# Editing an antibody against RNA polymerase subunit omega

A phenylalanine on a loop of the target sat where the antibody's heavy and light chains met, with side chains from both gathered around its ring. The target was the omega subunit of bacterial DNA-directed RNA polymerase, and the binder was an antibody Fv.

Target sequence: MNVELIEKARVRVPSIPVLVNLVSKRVRQLNMGERPFVKPLSADEDKSDIALREIADGLLIAEVDFGAIARAEAAHSRWSE

Starting design: VH: QVQLVQSGAEVKKPGSSVKVSCKASGGSISNHLISWVRQAPGQGLEWMGWILLLYDTTNYAQKFQGRVIITADESSNTAYMELNSLKSEDTAVYYCAKELRYSDGSGGLIPPIALDIWGQGTMVTVSS VL: DIVLTQTPLSLPVSLGDQASISCRSSQSVLKIGGYTLLHWYLQKPGQSPKLLIYKVSNRASGVPDRFSGSGSGTDFTLKISRVEAEDLGVYFCSQTGYGARTTFGAGTKLELK

Structure prediction before any mutation:
Amino acid sequence: MNVELIEKARVRVPSIPVLVNLVSKRVRQLNMGERPFVKPLSADEDKSDIALREIADGLLIAEVDFGAIARAEAAHSRWSE
Amino acid sequence: QVQLVQSGAEVKKPGSSVKVSCKASGGSISNHLISWVRQAPGQGLEWMGWILLLYDTTNYAQKFQGRVIITADESSNTAYMELNSLKSEDTAVYYCAKELRYSDGSGGLIPPIALDIWGQGTMVTVSS
Amino acid sequence: DIVLTQTPLSLPVSLGDQASISCRSSQSVLKIGGYTLLHWYLQKPGQSPKLLIYKVSNRASGVPDRFSGSGSGTDFTLKISRVEAEDLGVYFCSQTGYGARTTFGAGTKLELK
């Protein structure tokens, strides 16, 4: 995994064990035919780096962080009403 | 209850610029994708781009790349869409909209889903 | 870019009819975590669009259960079991794709005969 991307993703997912687990789950999804949210830098780009970029850019958010955000937003931000 | 309130209608000349505001109340905009979508009279919906302020990221539709600038200001809880070099075909209603994200209990990564809260729209008319 | 083709473009109905709207994509719609990111909106006359269905078959809050969505891959359908006057308007399918980029179908106008 790219060290620079790990450091960017850790801003959002500070726990390395949690981050590694999330990246591993996403890599399995990509290997099973799911497409990335980010444009791969090449056809051969490492899928773990793709997953790290998805997290670092906020396109995919860890459920723990999303859970805190959703609780705050559930007080203010439900669908059209 | 989140609401998005947009700035008022504008009449512009070709070659000028417009900056439409989208103020949120009842929740923060910084941790959501705020998208801009337009609708020319009698036409369908056309996505222009989004901003995710918390991550300092933007993405623009190719058609608008180089003409559109989407920004946001956390302190005023307001997103902005600026469209430059206006042409008559830019006459449209411009909407801001907030993406839906929610927890599904998977312990995994959550994508942006659909646009669940929409502003009232801002009519921009470009005429000579 | 992915193209969404809706049929029909106009759907005249009587109140109480069942209605069915098709959305076909030029490529398989993006799937993240097993969820297909295909959505439906309703735009009533003079109003902003409102989210109706997300992730193929999930009704947004407050949406009556007479609305149902189905499909997979490239073929998707929205059904209304009994059309009511409040259901009239333009229905758009939409997909969330690459880079969280959004595309919309051209719309289907549900209108009285």
């Amino acid at each position: 995994m790219n060290v620079e991307l790990i450091e960017k993703a850790r801003v959002r997912v500070p726990s390395i064990p949690v981050l590694v687990n999330l990246v591993s789950k996403r890599v399995r999804q990509l290997n099973m035919g799911e497409r990335p949210f980010v444009k791969p830098l090449s056809a051969d780009e490492d899928k773990s780096d793709i997953a790290l970029r998805e997290i670092a850019d906020g396109l995919l958010i860890a459920e723990v962080d999303f859970g805190a955000i959703a609780r705050a937003e559930a007080a203010h931000s439900r669908w059209s009403e | 209850q989140v609401q998005l309130v947009q700035s008022g209608a504008e009449v512009k000349k070709p070659g000028s610029s417009v900056k439409v505001s989208c103020k949120a109340s009842g929740g923060s905009i910084s941790n959501h994708l705020i998208s801009w979508v337009r609708q020319a009279p009698g036409q369908g919906l056309e996505w222009m781009g989004w901003i995710l302020l918390l991550y300092d990221t933007t993405n623009y539709a190719q058609k608008f790349q180089g003409r559109v600038i989407i920004t946001a200001d956390e302190s005023s809880n307001t997103a902005y869409m600026e469209l430059n070099s206006l042409k008559s075909e830019d006459t449209a209603v411009y909407y801001c909209a907030k993406e839906l994200r929610y927890s599904d209990g998977s312990g995994g990564l959550i994508p942006p889903i659909a646009l669940d809260i929409w502003g009232q729209g801002t009519m921009v008319t470009v005429s000579s | 870019d992915i193209v969404l083709t809706q049929t029909p473009l106009s759907l005249p109905v009587s109140l109480g009819d069942q209605a069915s709207i098709s959305c076909r994509s030029s490529q398989s719609v993006l799937k993240i975590g097993g969820y297909t990111l295909l959505h439906w909106y309703l735009q009533k006359p003079g109003q902003s669009p409102k989210l109706l269905i997300y992730k193929v078959s999930n009704r947004a809050s407050g949406v009556p259960d007479r609305f149902s969505g189905s499909g997979s891959g490239t073929d998707f359908t929205l059904k209304i079991s009994r059309v009511e006057a409040e259901d009239l308007g333009v229905y758009f399918c939409s997909q969330t794709g690459y880079g969280a980029r959004t595309t919309f179908g051209a719309g289907t106008k549900l209108e009285l005969k």

Every structure here was computed, and every verdict on binding came from a prediction about the interface, not a measurement. A script chose the edits and applied each trial to the best design so far. Binder residues carry HC (heavy chain) or LC (light chain), and all others belong to the target. Numbering runs sequentially along each chain.

## Trial 1: LC G33->N

LC G33, in CDR-L1, hydrogen-bonded to the target's E34 through its backbone. With asparagine there, predicted affinity was lower. The variant had no reliable pose, so contacts could not explain the drop.

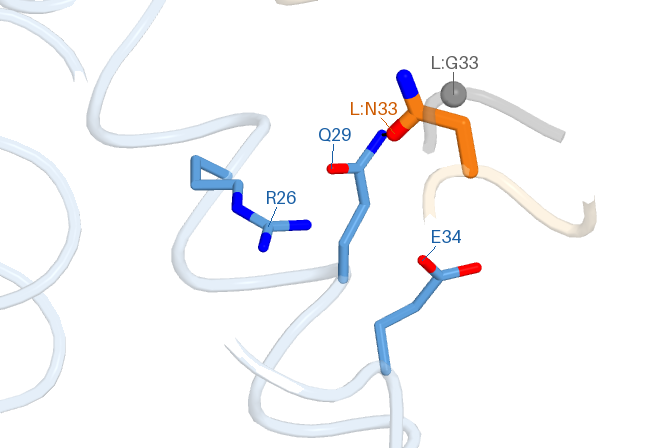
LC G33->N near target R26, Q29 and E34, with the old side chain gray, the new one orange and target residues blue. Throughout, dashed lines are the polar contacts of just the one model drawn; only those that persist from model to model count as bonds in the text.

## Trial 2: HC G108->Y

In CDR-H3, the backbone of HC G108 paired with that of target E63. The calculation disfavored tyrosine. No dependable structure emerged, but a large ring may have been hard to fit where the backbones ran so close.

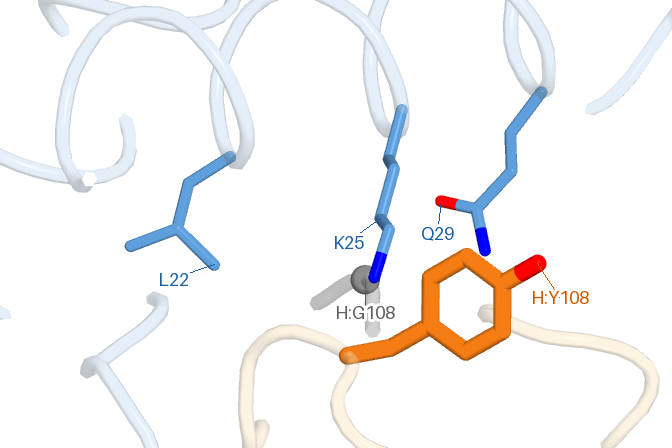
HC G108->Y with target L22, K25 and Q29.

## Trial 3: HC N31->F, HC S103->Y, HC I110->L, LC G97->D

HC S103 hydrogen-bonded to E63, while HC I110 paired backbones with I61 and rested against E63 and F66. HC N31 had no lasting contact, and LC G97 only grazed F37.

The variant was predicted to bind much more weakly and could not be placed with confidence. Crowding near E63 was one possible cause, though no edit could be singled out.

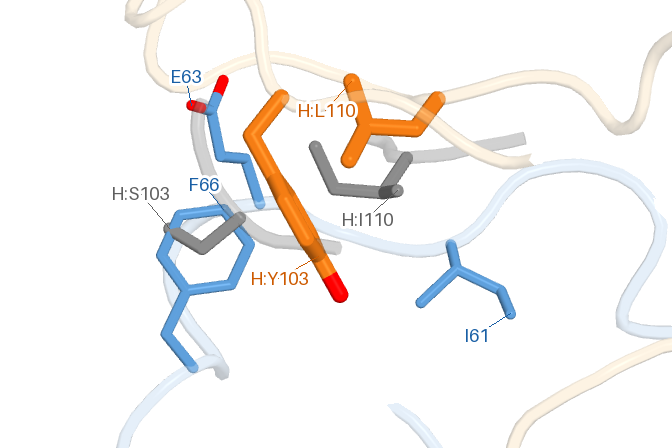
HC I110->L and HC S103->Y with target I61, E63 and F66.

## Trial 4: HC E99->I, HC S106->T, LC V29->L, LC G33->N

HC E99 made no steady contact, and HC S106 hydrogen-bonded to E63 through both backbone and side chain. LC V29 brushed R35, and LC G33 had its backbone bond to E34.

Predicted affinity was higher, and this became the best design so far. LC N33 kept the E34 bond and added one to target Q29, a natural pairing of amides. HC T106 kept only the backbone bond, while HC I99 and LC L29 had no steady partner. Elsewhere, HC R101 lost its packing against F66 and HC D104 its backbone bond to E63. Since LC G33->N alone had been disfavored, the gain presumably depended on the other edits or on the combination.

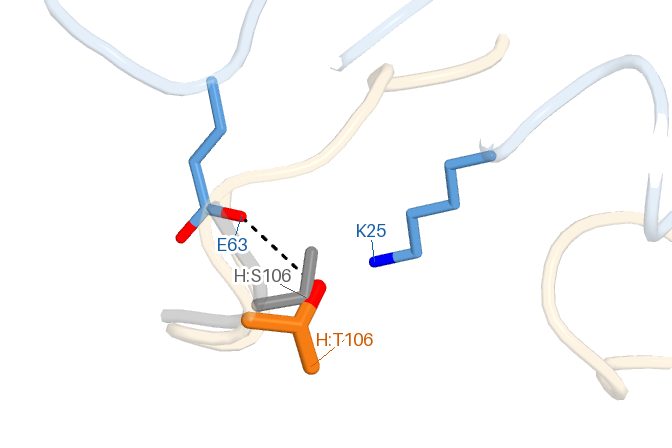
HC S106->T with target K25 and E63.

## Trial 5: LC L30->F

LC L30, in CDR-L1, lay against R35 and F37. The calculation favored phenylalanine, and the edit was carried forward.

The new ring rested on R35, and its flat face may have suited the arginine better than a branched leucine did. Farther away, HC N31 gained contact with I69, and HC Y55 settled against I61 and hydrogen-bonded to D65, so the benefit may not have been purely local.

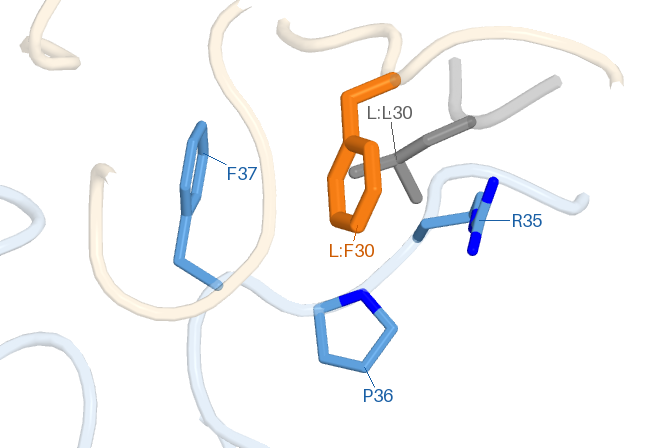
LC L30->F with target R35, P36 and F37.

## Trial 6: HC R101->I

From CDR-H3, HC R101 hydrogen-bonded to the backbone of G58 and L59 and leaned on I61 and F66. Isoleucine left predicted affinity far lower, with no trustworthy pose. Arginine combines a long nonpolar stem with a tip that donates hydrogen bonds, and isoleucine probably lacked both the reach and the polarity this spot needed.

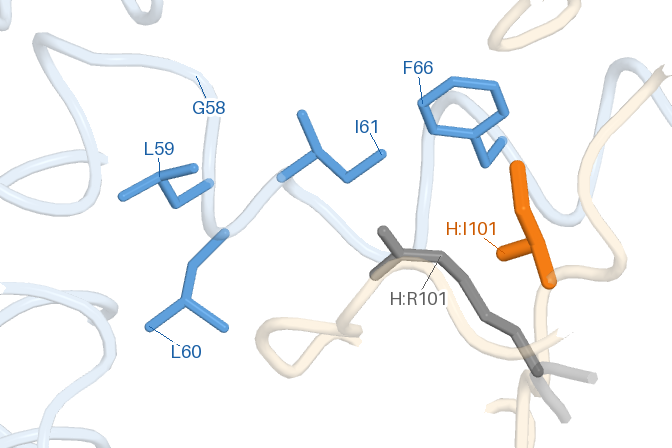
HC R101->I with target G58, L59, I61 and F66.

## Trial 7: HC Y102->H, HC P111->S, LC I32->L, LC Y98->N

HC P111 and LC I32 both pressed against F37, and LC Y98 covered P36, V38 and K39. HC Y102 had no stable contact.

This set was strongly disfavored by the calculation. LC L32 still met F37 and also reached L60, and LC N98 bonded to the K39 backbone, but HC S111 only skimmed the surface. Hydrogen bonds from HC Y55 to D65 and from HC T57 to D57 disappeared. Looser packing around the F37 loop may have contributed.

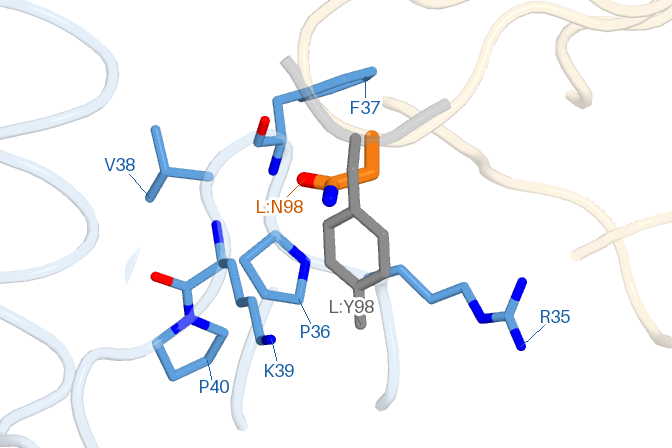
LC Y98->N with the target loop from R35 to P40.

## Trial 8: HC T106->Y, HC L109->M, HC I110->L, LC L29->E

HC L109 sat in a largely nonpolar patch of L22, R26, I55, L60 and A62. HC I110 held the I61 backbone and touched E63 and F66. HC T106 lightly met K25 and E63, as LC L29 did R35.

Predicted binding was much weaker. HC M109 stayed in the patch but traded R26 for I61, and HC L110 kept its backbone bond but left F66. HC Y55 lost its bond to D65, and HC G107 its bond to E63. Side-chain shape may have mattered beyond hydrophobicity, although the edits were not separated.

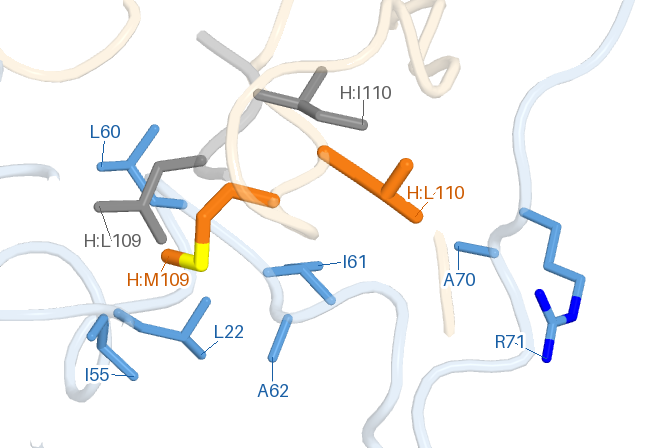
HC L109->M and HC I110->L with target L22, I55, L60, I61 and A62.

## Trial 9: HC Y55->F

The ring of HC Y55, in CDR-H2, nestled among R12, D57, G58 and I61, and its hydroxyl bonded to D65. With phenylalanine, the design was predicted to bind far more weakly. Its pose was uncertain, but only the hydroxyl had been removed, which suggested that this polar group helped anchor the ring.

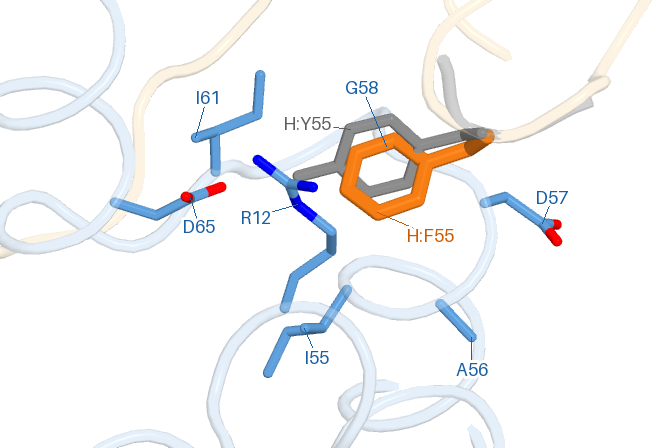
HC Y55->F, laid onto the earlier design's pose, with target R12, D57, G58, I61 and D65.

## Trial 10: LC Y98->Q

In CDR-L3, LC Y98 lay across P36, V38 and K39. Glutamine was favored by the calculation and joined the best design so far.

It stayed against V38 and K39 while hydrogen-bonding to the backbone of P36 and V38. Loops often leave backbone groups free for bonding, and a flexible amide probably satisfied these better than a ring did. The shorter asparagine in trial 7 had bonded to K39 instead, though its companion edits prevented a clean comparison.

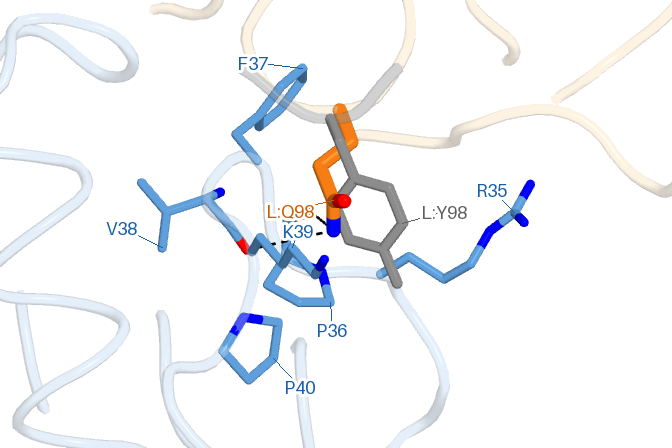
LC Y98->Q with target P36, F37, V38 and K39.

## Trial 11: HC G26->Y, HC G27->R, HC G105->K, LC K31->Y

Each old residue made only a glancing contact: HC G26 with E81, HC G27 with E73, HC G105 with E63 and LC K31 with E34.

Predicted affinity was far lower, and no pose was convincing. Positive charges near glutamates did not carry the set, perhaps because replacing the glycines restricted the shapes that CDR-H1 and CDR-H3 could adopt.

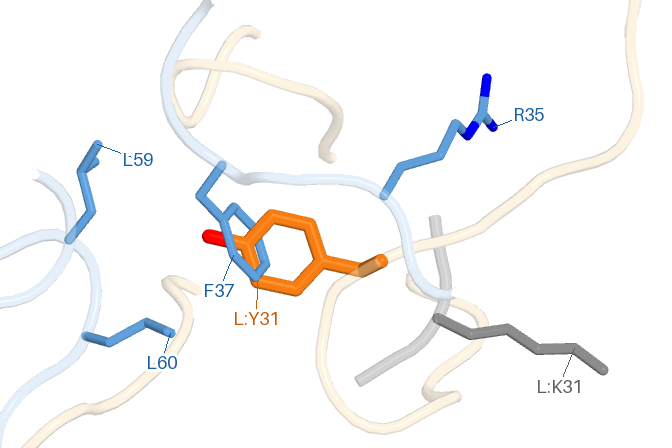
LC K31->Y, overlaid on the earlier design's pose, with target R35, F37, L59 and L60.

## Trial 12: HC Y55->G

HC Y55 still touched R12, D57, G58 and I61 and bonded to D65. The calculation strongly disfavored glycine, which barely reached R12, A56 and D57. HC L54 also came away from I69, and bonds from HC N31 to E73 and from HC T57 to D57 were lost. The tyrosine seemed to help seat the surrounding loops.

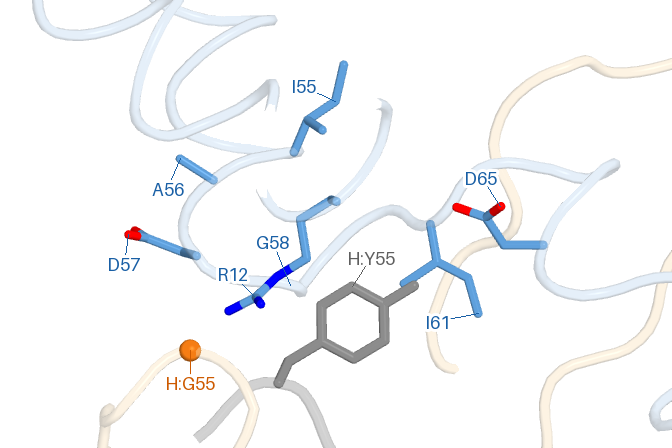
HC Y55->G with target R12, A56, D57 and D65.

## Trial 13: LC G97->L

LC G97, in CDR-L3, was in faint contact with F37. The leucine variant was predicted to bind more weakly. Its contact with F37 was just as faint, leaving the result unexplained, though the loop may have needed glycine's flexibility.

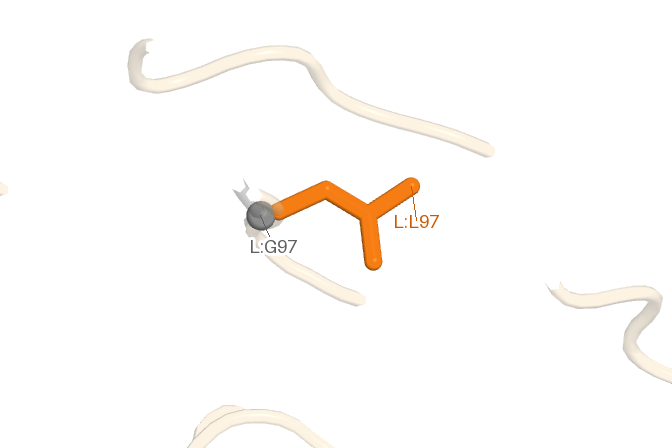
LC G97->L, with no target residue close enough to be drawn.

## Trial 14: LC F30->D

In the best design so far, LC F30 rested on both R35 and F37. Aspartate gave a much lower predicted affinity. It made only a backbone hydrogen bond to R35, with no salt bridge despite the opposite charges. Together with trial 5, this suggested that the position needed a broad nonpolar surface more than a charge.

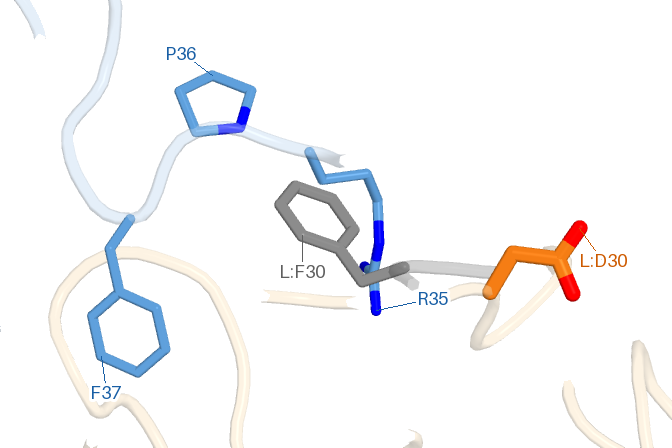
LC F30->D with target R35, P36 and F37.

## Trial 15: HC L52->W, HC P112->N, LC L29->R, LC G97->A

HC L52 sat against G58 and HC P112 against F37, while LC L29 and LC G97 just brushed R35 and F37, respectively.

The combination was heavily disfavored by the calculation and yielded no reliable complex. Tryptophan may have crowded G58, or asparagine may have spoiled the packing around F37, but neither was tested alone.

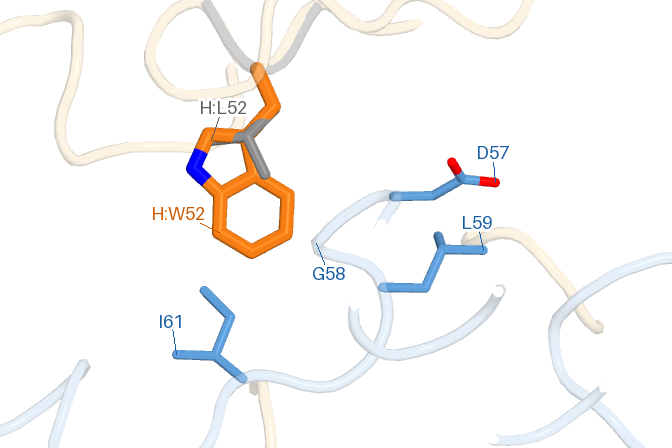
HC L52->W, placed on the earlier design's pose, with target D57, G58, L59 and I61.

## Trial 16: HC Y55->Q, HC Y102->K, HC P111->Y, LC G97->F

HC Y55 held its place among R12, D57, G58, I61 and D65. The others made light contact: HC Y102 with F66, HC P111 with F37, L59 and L60, and LC G97 with F37.

This design was predicted to bind far more weakly. HC Y111 bonded to Q29 and lay against F37 and L60, but HC Q55 and LC F97 only grazed the target, and HC K102 had no steady contact. HC N31 lost I69 and E73, and HC L54 lost I69. Given trials 9 and 12, replacing HC Y55 was a likely contributor.

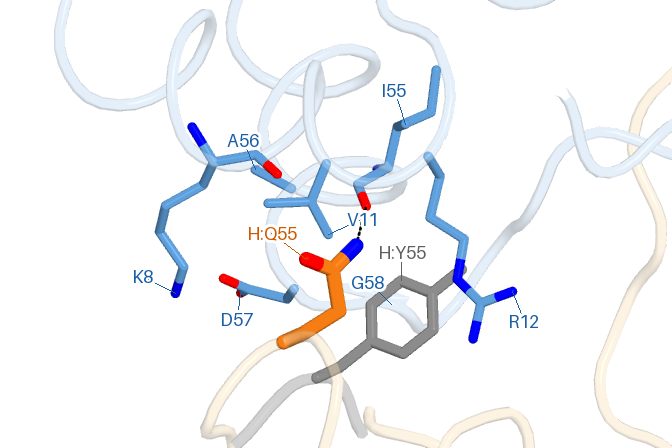
HC Y55->Q with target K8, V11, R12, I55, A56 and G58.

## The resulting design

The overall best came from trial 10, with a predicted affinity far higher than that of the start. It carried HC E99->I, HC S106->T, LC V29->L, LC L30->F, LC G33->N and LC Y98->Q.

Final design: VH: QVQLVQSGAEVKKPGSSVKVSCKASGGSISNHLISWVRQAPGQGLEWMGWILLLYDTTNYAQKFQGRVIITADESSNTAYMELNSLKSEDTAVYYCAKILRYSDGTGGLIPPIALDIWGQGTMVTVSS VL: DIVLTQTPLSLPVSLGDQASISCRSSQSLFKINGYTLLHWYLQKPGQSPKLLIYKVSNRASGVPDRFSGSGSGTDFTLKISRVEAEDLGVYFCSQTGQGARTTFGAGTKLELK

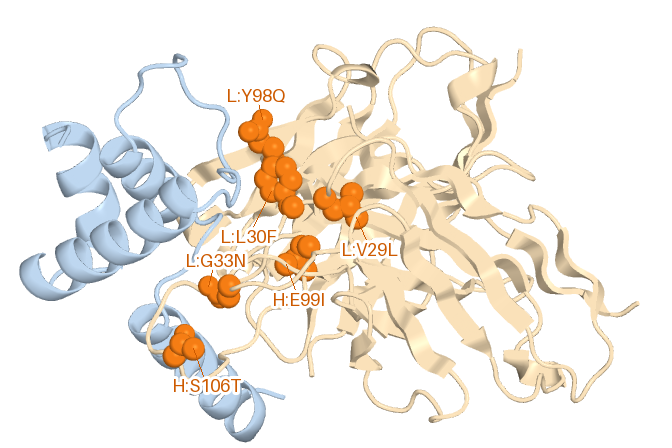
The whole final complex, with the target pale blue, the binder pale orange and side chains that differ from the start as orange spheres.

## What this target wants from a binder

Around target D57 to F66, the predictions favored side chains that could both pack and hydrogen-bond: tyrosine, hydroxyl included, at HC 55 and arginine at HC 101. Along the target's F37 loop, they favored an aromatic ring at LC 30 and a glutamine at LC 98 that could reach the backbone.

They also favored keeping glycine at HC 108, which paired backbones with E63, and at LC 97. The nonpolar HC L52, HC L109, HC I110 and HC P112 filled out the modelled interface, but these were changed only in groups, so the case for each was less certain.

The edits to avoid, by these predictions, were those that stripped polar groups from the heavy-chain anchors, put bulk on those glycines, or traded the ring at LC 30 for a negative charge.